Q: What is the starting design, and how does it sit on its target?

A: It is a 69-residue minibinder against an ASCH domain-containing protein from leotiomyceta, possibly just one domain of that protein. Every structure and binding outcome here is computed, and nothing has been measured.

Q: So these are the two chains.

Target: MSEIDPASPHIVAFMAKASAELNIPLPPPMDVTAFGDNPALKDDLLDLLLQGKKTSTTTWPIPETLHWGVDDLSVILNGKDEPKAIIKTTSFERCKFRDVREEFALAEGEGNYQEWRDGHKRYFERSEDSKRFSEDVEVLCEWFEVVYPQITRE

Starting binder: MESFRLDLSDEENEEEQIRKLIKFLREELGFSDDEIEGVVEYVLNVYLSPEFIKRYREKREKLRGESSQ

Modelled complex:
Amino acid sequence: MSEIDPASPHIVAFMAKASAELNIPLPPPMDVTAFGDNPALKDDLLDLLLQGKKTSTTTWPIPETLHWGVDDLSVILNGKDEPKAIIKTTSFERCKFRDVREEFALAEGEGNYQEWRDGHKRYFERSEDSKRFSEDVEVLCEWFEVVYPQITRE
Amino acid sequence: MESFRLDLSDEENEEEQIRKLIKFLREELGFSDDEIEGVVEYVLNVYLSPEFIKRYREKREKLRGESSQ
């Protein structure tokens, strides 16, 4: 899944550009990934991120070993695998899918709570592990802030 | 993009890796000499720092397989 990682030259160049523009020598990312599982969805969720509407993400299944932690940077790719944003993880929470709080779900920027639940159920059920998904599975709830590009608030 | 990848797990080849990075930035990304200088400085000071190399190496070992007996 990760043919592109922090050592990839495009990622190195992106981090250098962001560091120069921010006038801060950003630490290297501990992860390089995209939100979503197909090019169109990746572009849509990245767009929410760049608009400042998406400040959280839900992961299932939870990886046995997380490759990043609180305060680590991650590079977010678009649907063409081009680096477009840098986020910093601010917290993690594990809970059952049925117990994900509305505040967290709304922070994903994908609509109201019911729309979020319906959409994530469909998303998780279409994975190769979809027949194991249920309301009782444990999900990883991650909060983050966008470090680059700087997001203009209204 | 497909022909070169910075090898952060091999500290002994720093000069050679920087030369390859410079070639990539110029030829594939079209960077100016000033832009290349900035990237190289950042790489030397940040990406090739002992702290990051250690974390990166540990991550790669976990991805390759067993880290316990």

Which parts meet?

A: The binder's opening loop lies along target Asp5 to Pro9. Its first helix touches target Pro9 and His10, and its second covers the target helix from Val12 to Ser19 and a proline-rich loop around Pro28. Its third reaches target Asp5, Met30, His67 and Asp72. Each mutant is compared with the baseline, the best design up to that point.

Q: In helix 2, binder Val46 rests against target Pro27 and Pro28. What does V46M do?

A: Predicted affinity increases, and the swap is kept. Met46 touches target Pro25 and Pro28, while binder Tyr47 loses contact with target Met15. A longer, flexible, nonpolar side chain probably follows the proline-rich loop better.

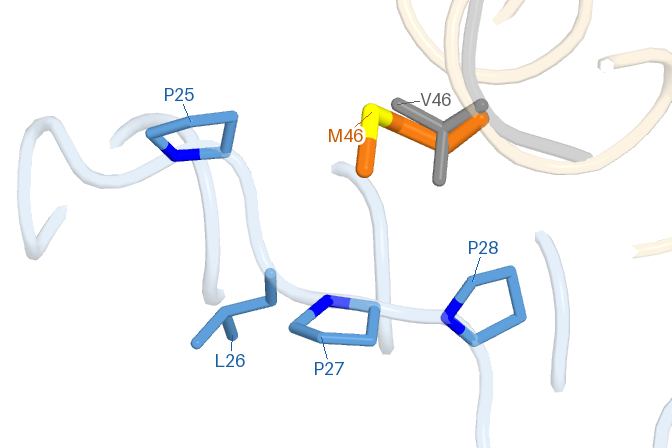
V46M beside target Pro25 to Pro28, with the old side chain gray, the new one orange and target residues blue. The close-ups each come from a single predicted structure, whose polar contacts are dashed; the text goes by what most predictions agree on, which may be fewer bonds.

Q: Binder Arg5 forms a salt bridge with target Asp5 and touches Ala7, while binder Leu63 lies against target His67. What about R5Q with L63F?

A: The score is essentially level, so the baseline stays. Gln5 touches both old partners without the salt bridge, and Phe63 only grazes His67. That charge pair may be dispensable, unless the swaps offset each other.

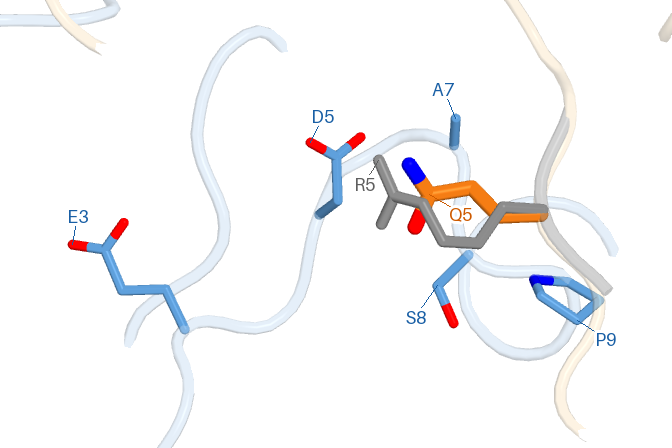
R5Q near target Asp5, Ala7 and Ser8.

Q: Binder Phe4, in the opening loop, covers target Pro9, and Gly38 in helix 2 has no steady partner. How do F4G and G38I fare?

A: This mutant is superior by the score and becomes the baseline. Gly4 hardly reaches Pro9, Ile38 brushes target Ala16 and Ala20, and binder Glu66 gains a hydrogen bond to target Thr65. Replacing glycine may steady helix 2, but neither swap can be credited separately.

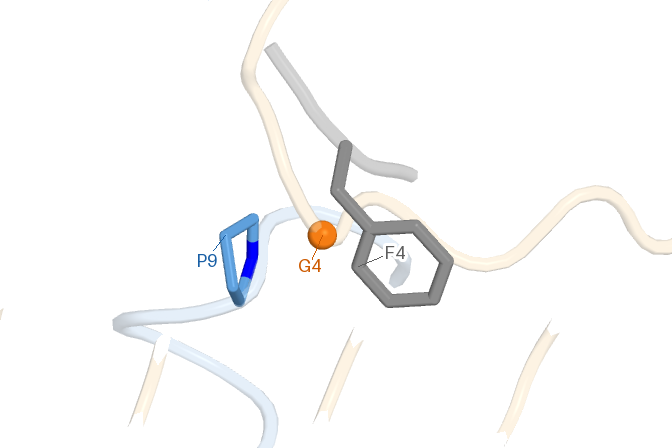
F4G next to target Pro9.

Q: Binder Leu8 skims target Ala7. In helix 3, Arg55 lies on target Met30 and pairs with Asp72. What follows from L8F and R55E?

A: Predicted affinity decreases, and both are dropped. Phe8 sits more fully on Ala7, but Glu55 loses the salt bridge and most of the Met30 contact. Placing a negative charge near an aspartate is the likelier cost.

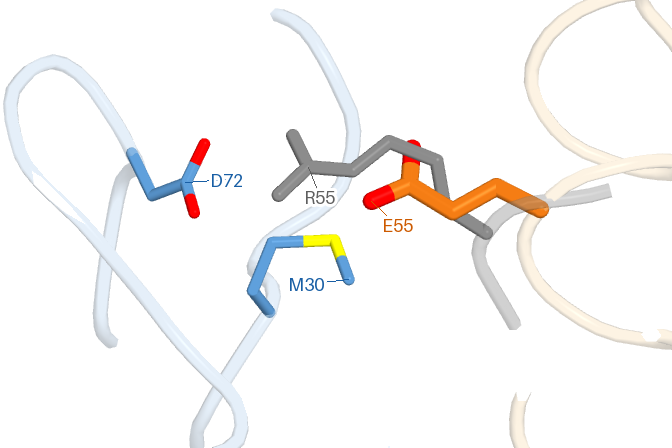
R55E with target Met30 and Asp72.

Q: Binder Glu2 hydrogen-bonds to target Ser8 and touches Pro9, and binder Phe31 meets target Ala13. What happens with E2S and F31Y?

A: Predicted affinity holds about steady, and neither is adopted. Ser2 has no lasting contact, while Tyr31 stays on Ala13. Binder Arg5 takes over the bond to Ser8, perhaps compensating, and binder Glu66 loses its bond to target Thr65.

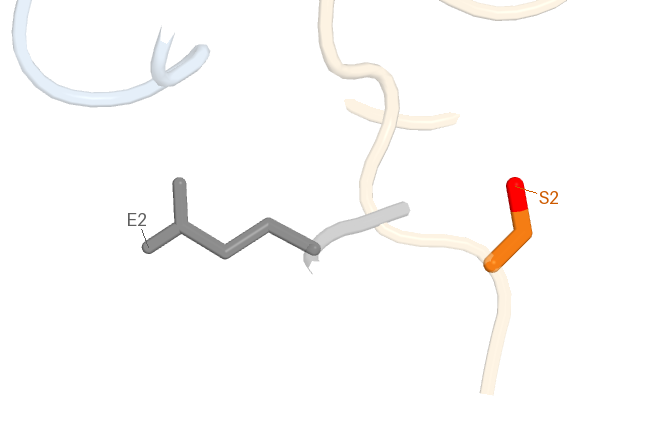
E2S, with the old binder laid onto the new pose and no target residue near enough to draw.

Q: In helix 1, binder Phe24 touches target Pro9 and His10, while Met46 spans target Pro25 and Pro28. And F24N with M46I?

A: The mutant is far inferior by the score and is discarded. Asn24 keeps only Pro9 and Ile46 only Pro28, although binder Arg5 gains hydrogen bonds. Isoleucine, branched like the original valine, may lack methionine's reach, and polar asparagine may suit a proline surface poorly.

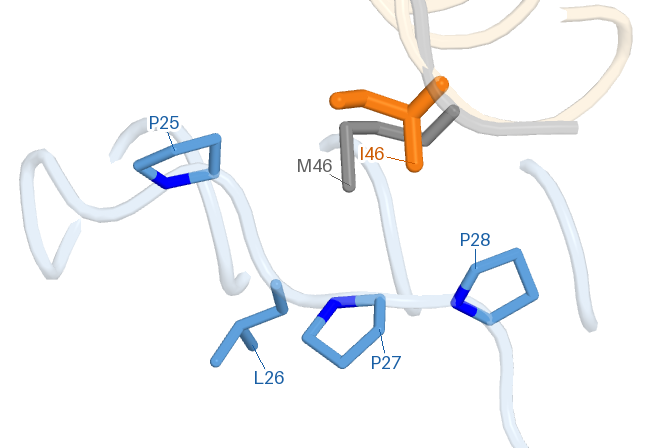
M46I against target Pro25 to Pro28.

Q: Take binder Phe24 again, on target Pro9 and His10, and Leu63, on target His67. What do F24A and L63E give?

A: There is little change in predicted affinity, so the baseline stands. Ala24 loses His10, while Glu63 touches target Thr65 and hydrogen-bonds to His67. Binder Arg60 gains hydrogen bonds and Tyr56 loses one. Either the ring at 24 is expendable or the gains mask its loss, so its removal alone may not explain the previous drop.

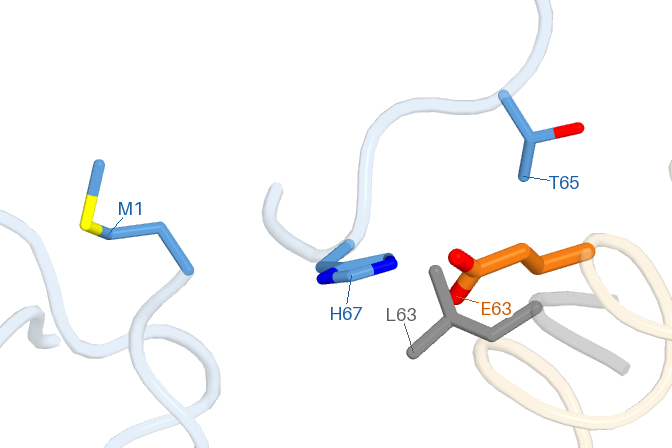
L63E near target Thr65 and His67.

Q: Binder Glu12, in a loop, has no steady target contact, and Val43 in helix 2 just reaches target Val12. How does E12K with V43A compare?

A: Predicted affinity increases, and both swaps join the baseline. Their own contacts are unchanged and don't explain it. Elsewhere, binder Leu8 settles on target Ala7, Leu21 meets target Pro9, and Arg60 bonds to the backbone of target Met30. Binder Tyr56 lets go of target Asp5 and Ala7, and binder Glu66 no longer sits near the like-charged target Glu64. The binder may be seating itself a little differently.

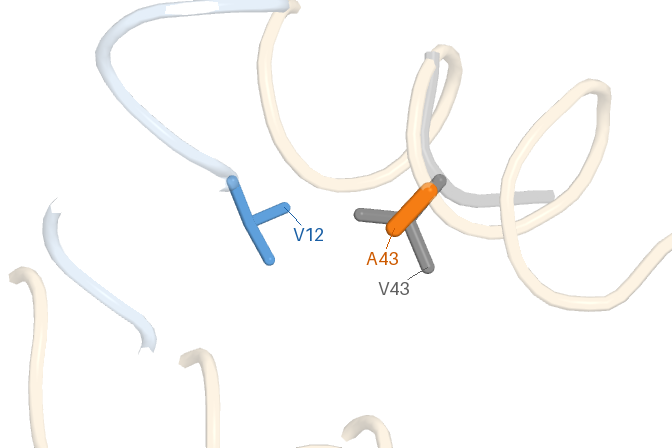
V43A facing target Val12.

Q: Binder Tyr47 hydrogen-bonds to the backbone of target Pro6 and touches Pro6, Val12 and Pro28. Binder Tyr56 also touches Pro6. What about Y47V and Y56L?

A: By the score this pair is inferior, and it is set aside. Leu56 still meets Pro6, but Val47 keeps only Val12. Binder Met46 also loses target Pro25, and a new salt bridge from binder Arg60 to target Asp5 doesn't make up the difference. Valine is probably too short to connect the surfaces that tyrosine spans.

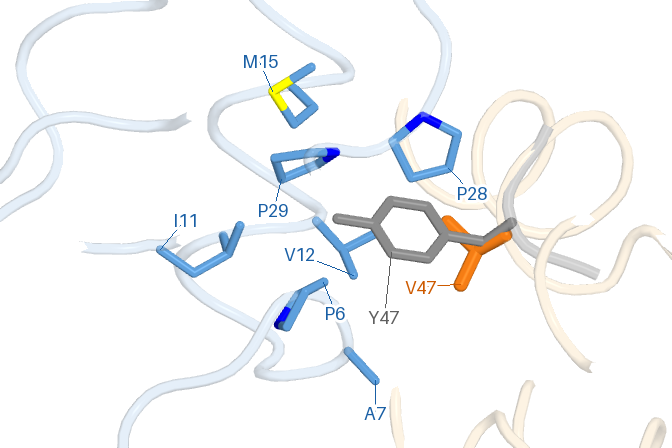
Y47V among target Pro6, Val12 and Pro28.

Q: In helix 3, binder Lys59 lies along target Met30 and His67, and Leu63 now only brushes target Thr65 and His67. What comes of K59R with L63E?

A: Predicted affinity is much the same, and neither carries forward. Arg59 leaves Met30, touches target His67 and Trp68, and forms a salt bridge with Asp72. Glu63 has no steady partner. Gains and losses may cancel.

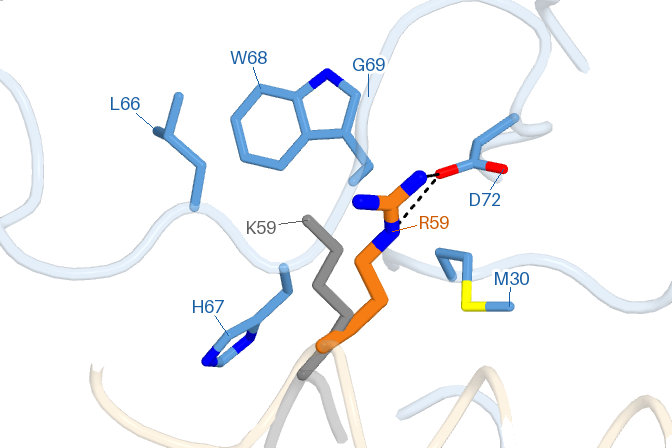
K59R near target Met30, His67, Trp68 and Asp72.

Q: Binder Glu41, in helix 2, makes no steady target contact. What if E41D accompanies K59R, replacing the lysine on target Met30 and His67?

A: The mutant roughly ties with the baseline, which remains. Asp41 also finds no partner. Arg59 keeps both old contacts and adds target Trp68 and the Asp72 salt bridge. Binder Arg55 already pairs with that aspartate, so a second arginine may add little.

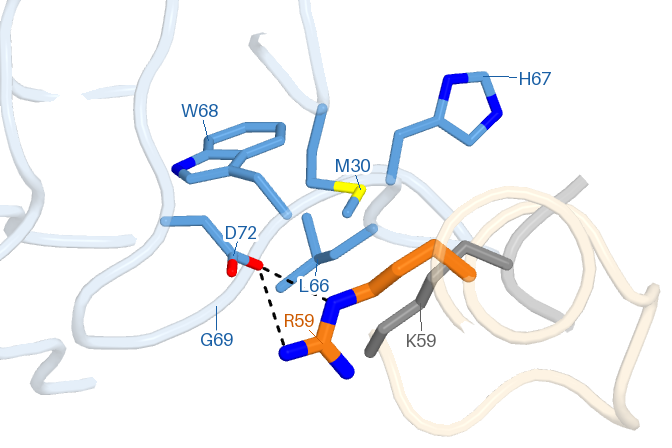
K59R with target Met30, His67, Trp68 and Asp72.

Q: Binder Ala43 is in light contact with target Val12, and Tyr47 bonds to the target Pro6 backbone while touching Val12 and Pro28. How about A43R and Y47F?

A: Predicted affinity decreases sharply, and the pair is rejected. The pose shifts. Arg43 presses on Val12, and Phe47 keeps the ring contacts and adds target Ala7, but has no hydroxyl for the hydrogen bond. Binder Arg5 loses its salt bridge, and Leu6 its backbone bond to target Ala7. Crowding at 43, the missing hydroxyl, or both could be dislodging the opening loop.

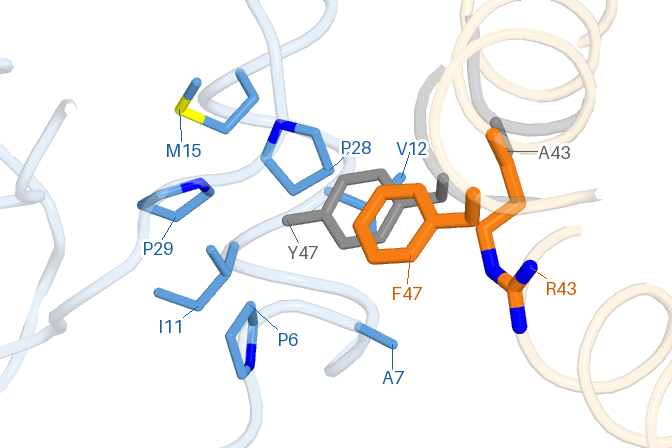
Y47F and A43R around target Pro6, Ala7, Val12 and Pro28.

Q: Binder Leu21, in helix 1, touches target Pro9. What does L21F do alone?

A: It is inferior by the score, so leucine stays. Phe21 keeps Pro9 and adds target Val12, which leaves the drop unexplained by contacts. The larger ring might disturb packing between the binder's helices.

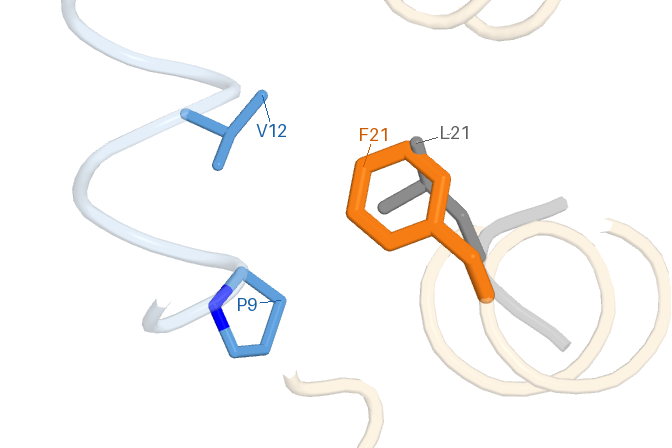
L21F beside target Pro9 and Val12.

Q: Binder Ser3 has no steady partner, and Gly4 only skims target Pro9. What about S3N with G4F?

A: Predicted affinity hardly moves, and the baseline is retained. Asn3 stays free of the target, while Phe4 returns to Pro9 and binder Leu21 loses it. Since restoring the ring costs nothing evident, G38I may account for the earlier gain, though it is never tested alone.

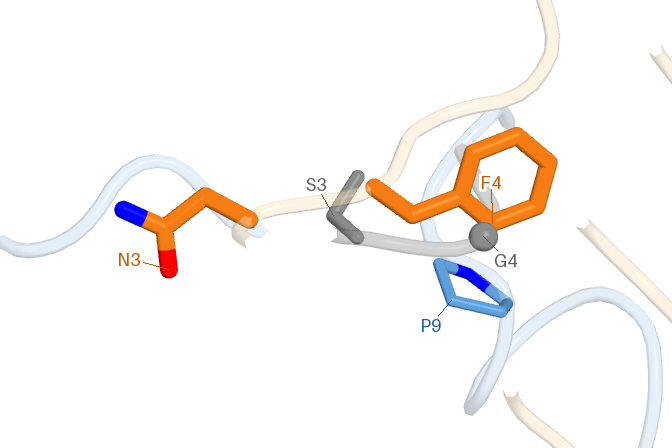
G4F and S3N near target Pro9.

Q: Binder Ile38 brushes target Ala16 and Ala20, and Phe52 in helix 3 covers target Pro28 and Met30. How do I38F and F52I turn out?

A: The result is far inferior by the score, and neither is kept. Phe38 sits more firmly on both alanines, but Ile52 loses Met30. Binder Arg55 loses Met30 too, although Tyr56 picks it up, and Met46 loses target Pro28. Removing the ring at 52 may loosen this nonpolar cluster, or added bulk at 38 may pry it apart.

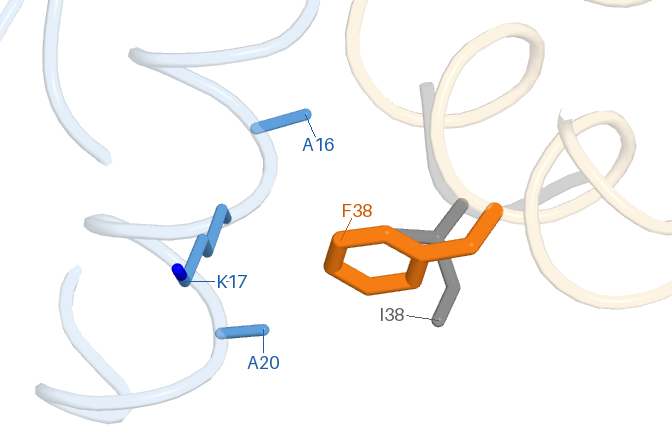
I38F beside target Ala16, Lys17 and Ala20.

Q: Binder Phe24 lies on target Pro9 and His10, and Tyr47 links target Pro6, Val12 and Pro28. What is the result of F24Y with Y47N?

A: There is a large decrease in predicted affinity, so the baseline holds. No reliable pose emerges, so new contacts can't be described. Losing Tyr47 is a plausible cause, since every mutant replacing it fares worse, but each also carries another swap.

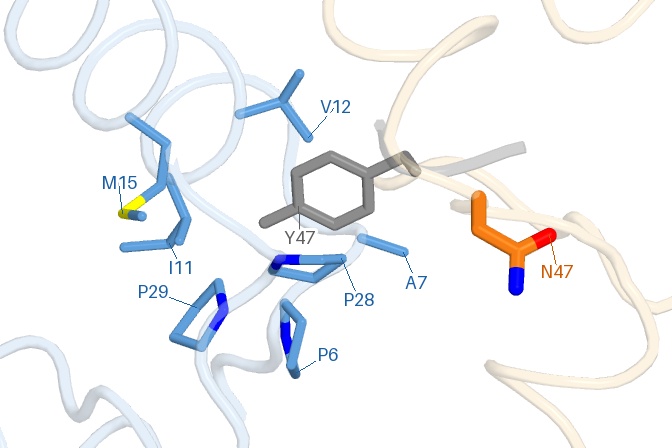
Y47N with target Pro6, Val12 and Pro28.

Q: And K59R by itself, where the binder's lysine touches target Met30 and His67?

A: The score is about even, and lysine stays. Arg59 keeps His67 and trades Met30 for target Trp68 and the Asp72 salt bridge. As in both paired mutants, that extra charge pair brings no clear predicted benefit.

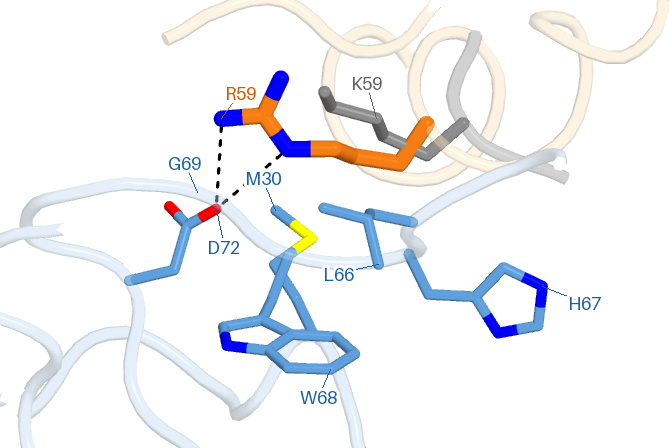
K59R among target Met30, His67, Trp68 and Asp72.

Q: Which design is best overall?

A: The one carrying V46M, F4G, G38I, E12K and V43A. It is far superior to the start by the score, and its predicted interface is confident.

Final binder: MESGRLDLSDEKNEEEQIRKLIKFLREELGFSDDEIEIVVEYALNMYLSPEFIKRYREKREKLRGESSQ

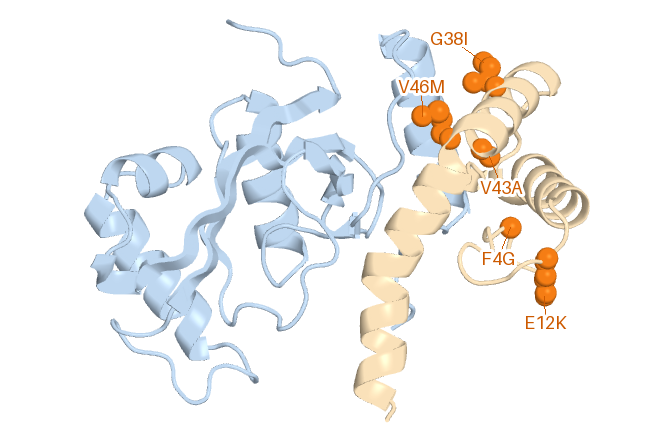
The whole final complex, with the target pale blue, the binder pale orange and side chains that differ from the start as orange spheres.

Q: What does this target want from a binder?

A: The predictions favor nonpolar cover for its prolines and neighboring helix, secured by backbone hydrogen bonds. The clearest single-swap evidence supports flexible methionine at binder position 46, across target Pro25 and Pro28, and leucine over phenylalanine at 21, on target Pro9.

Paired swaps suggest tyrosine at 47, with both ring and hydroxyl at target Pro6, an aromatic at 52 over target Pro28 and Met30, and a positive charge at 55 facing target Asp72. They also lean toward a small residue at 43 and isoleucine at 38. Binder Leu6 and Tyr42 bond to the backbones of target Ala7 and Leu26, though neither is varied. Binder positions 2 to 5, 59 and 63 appear tolerant.

The predictions argue against shrinking 47 or 52, branched side chains at 46, an acid at 55, and extra bulk at 21, 38 or 43. An added contact or salt bridge does not by itself raise predicted affinity.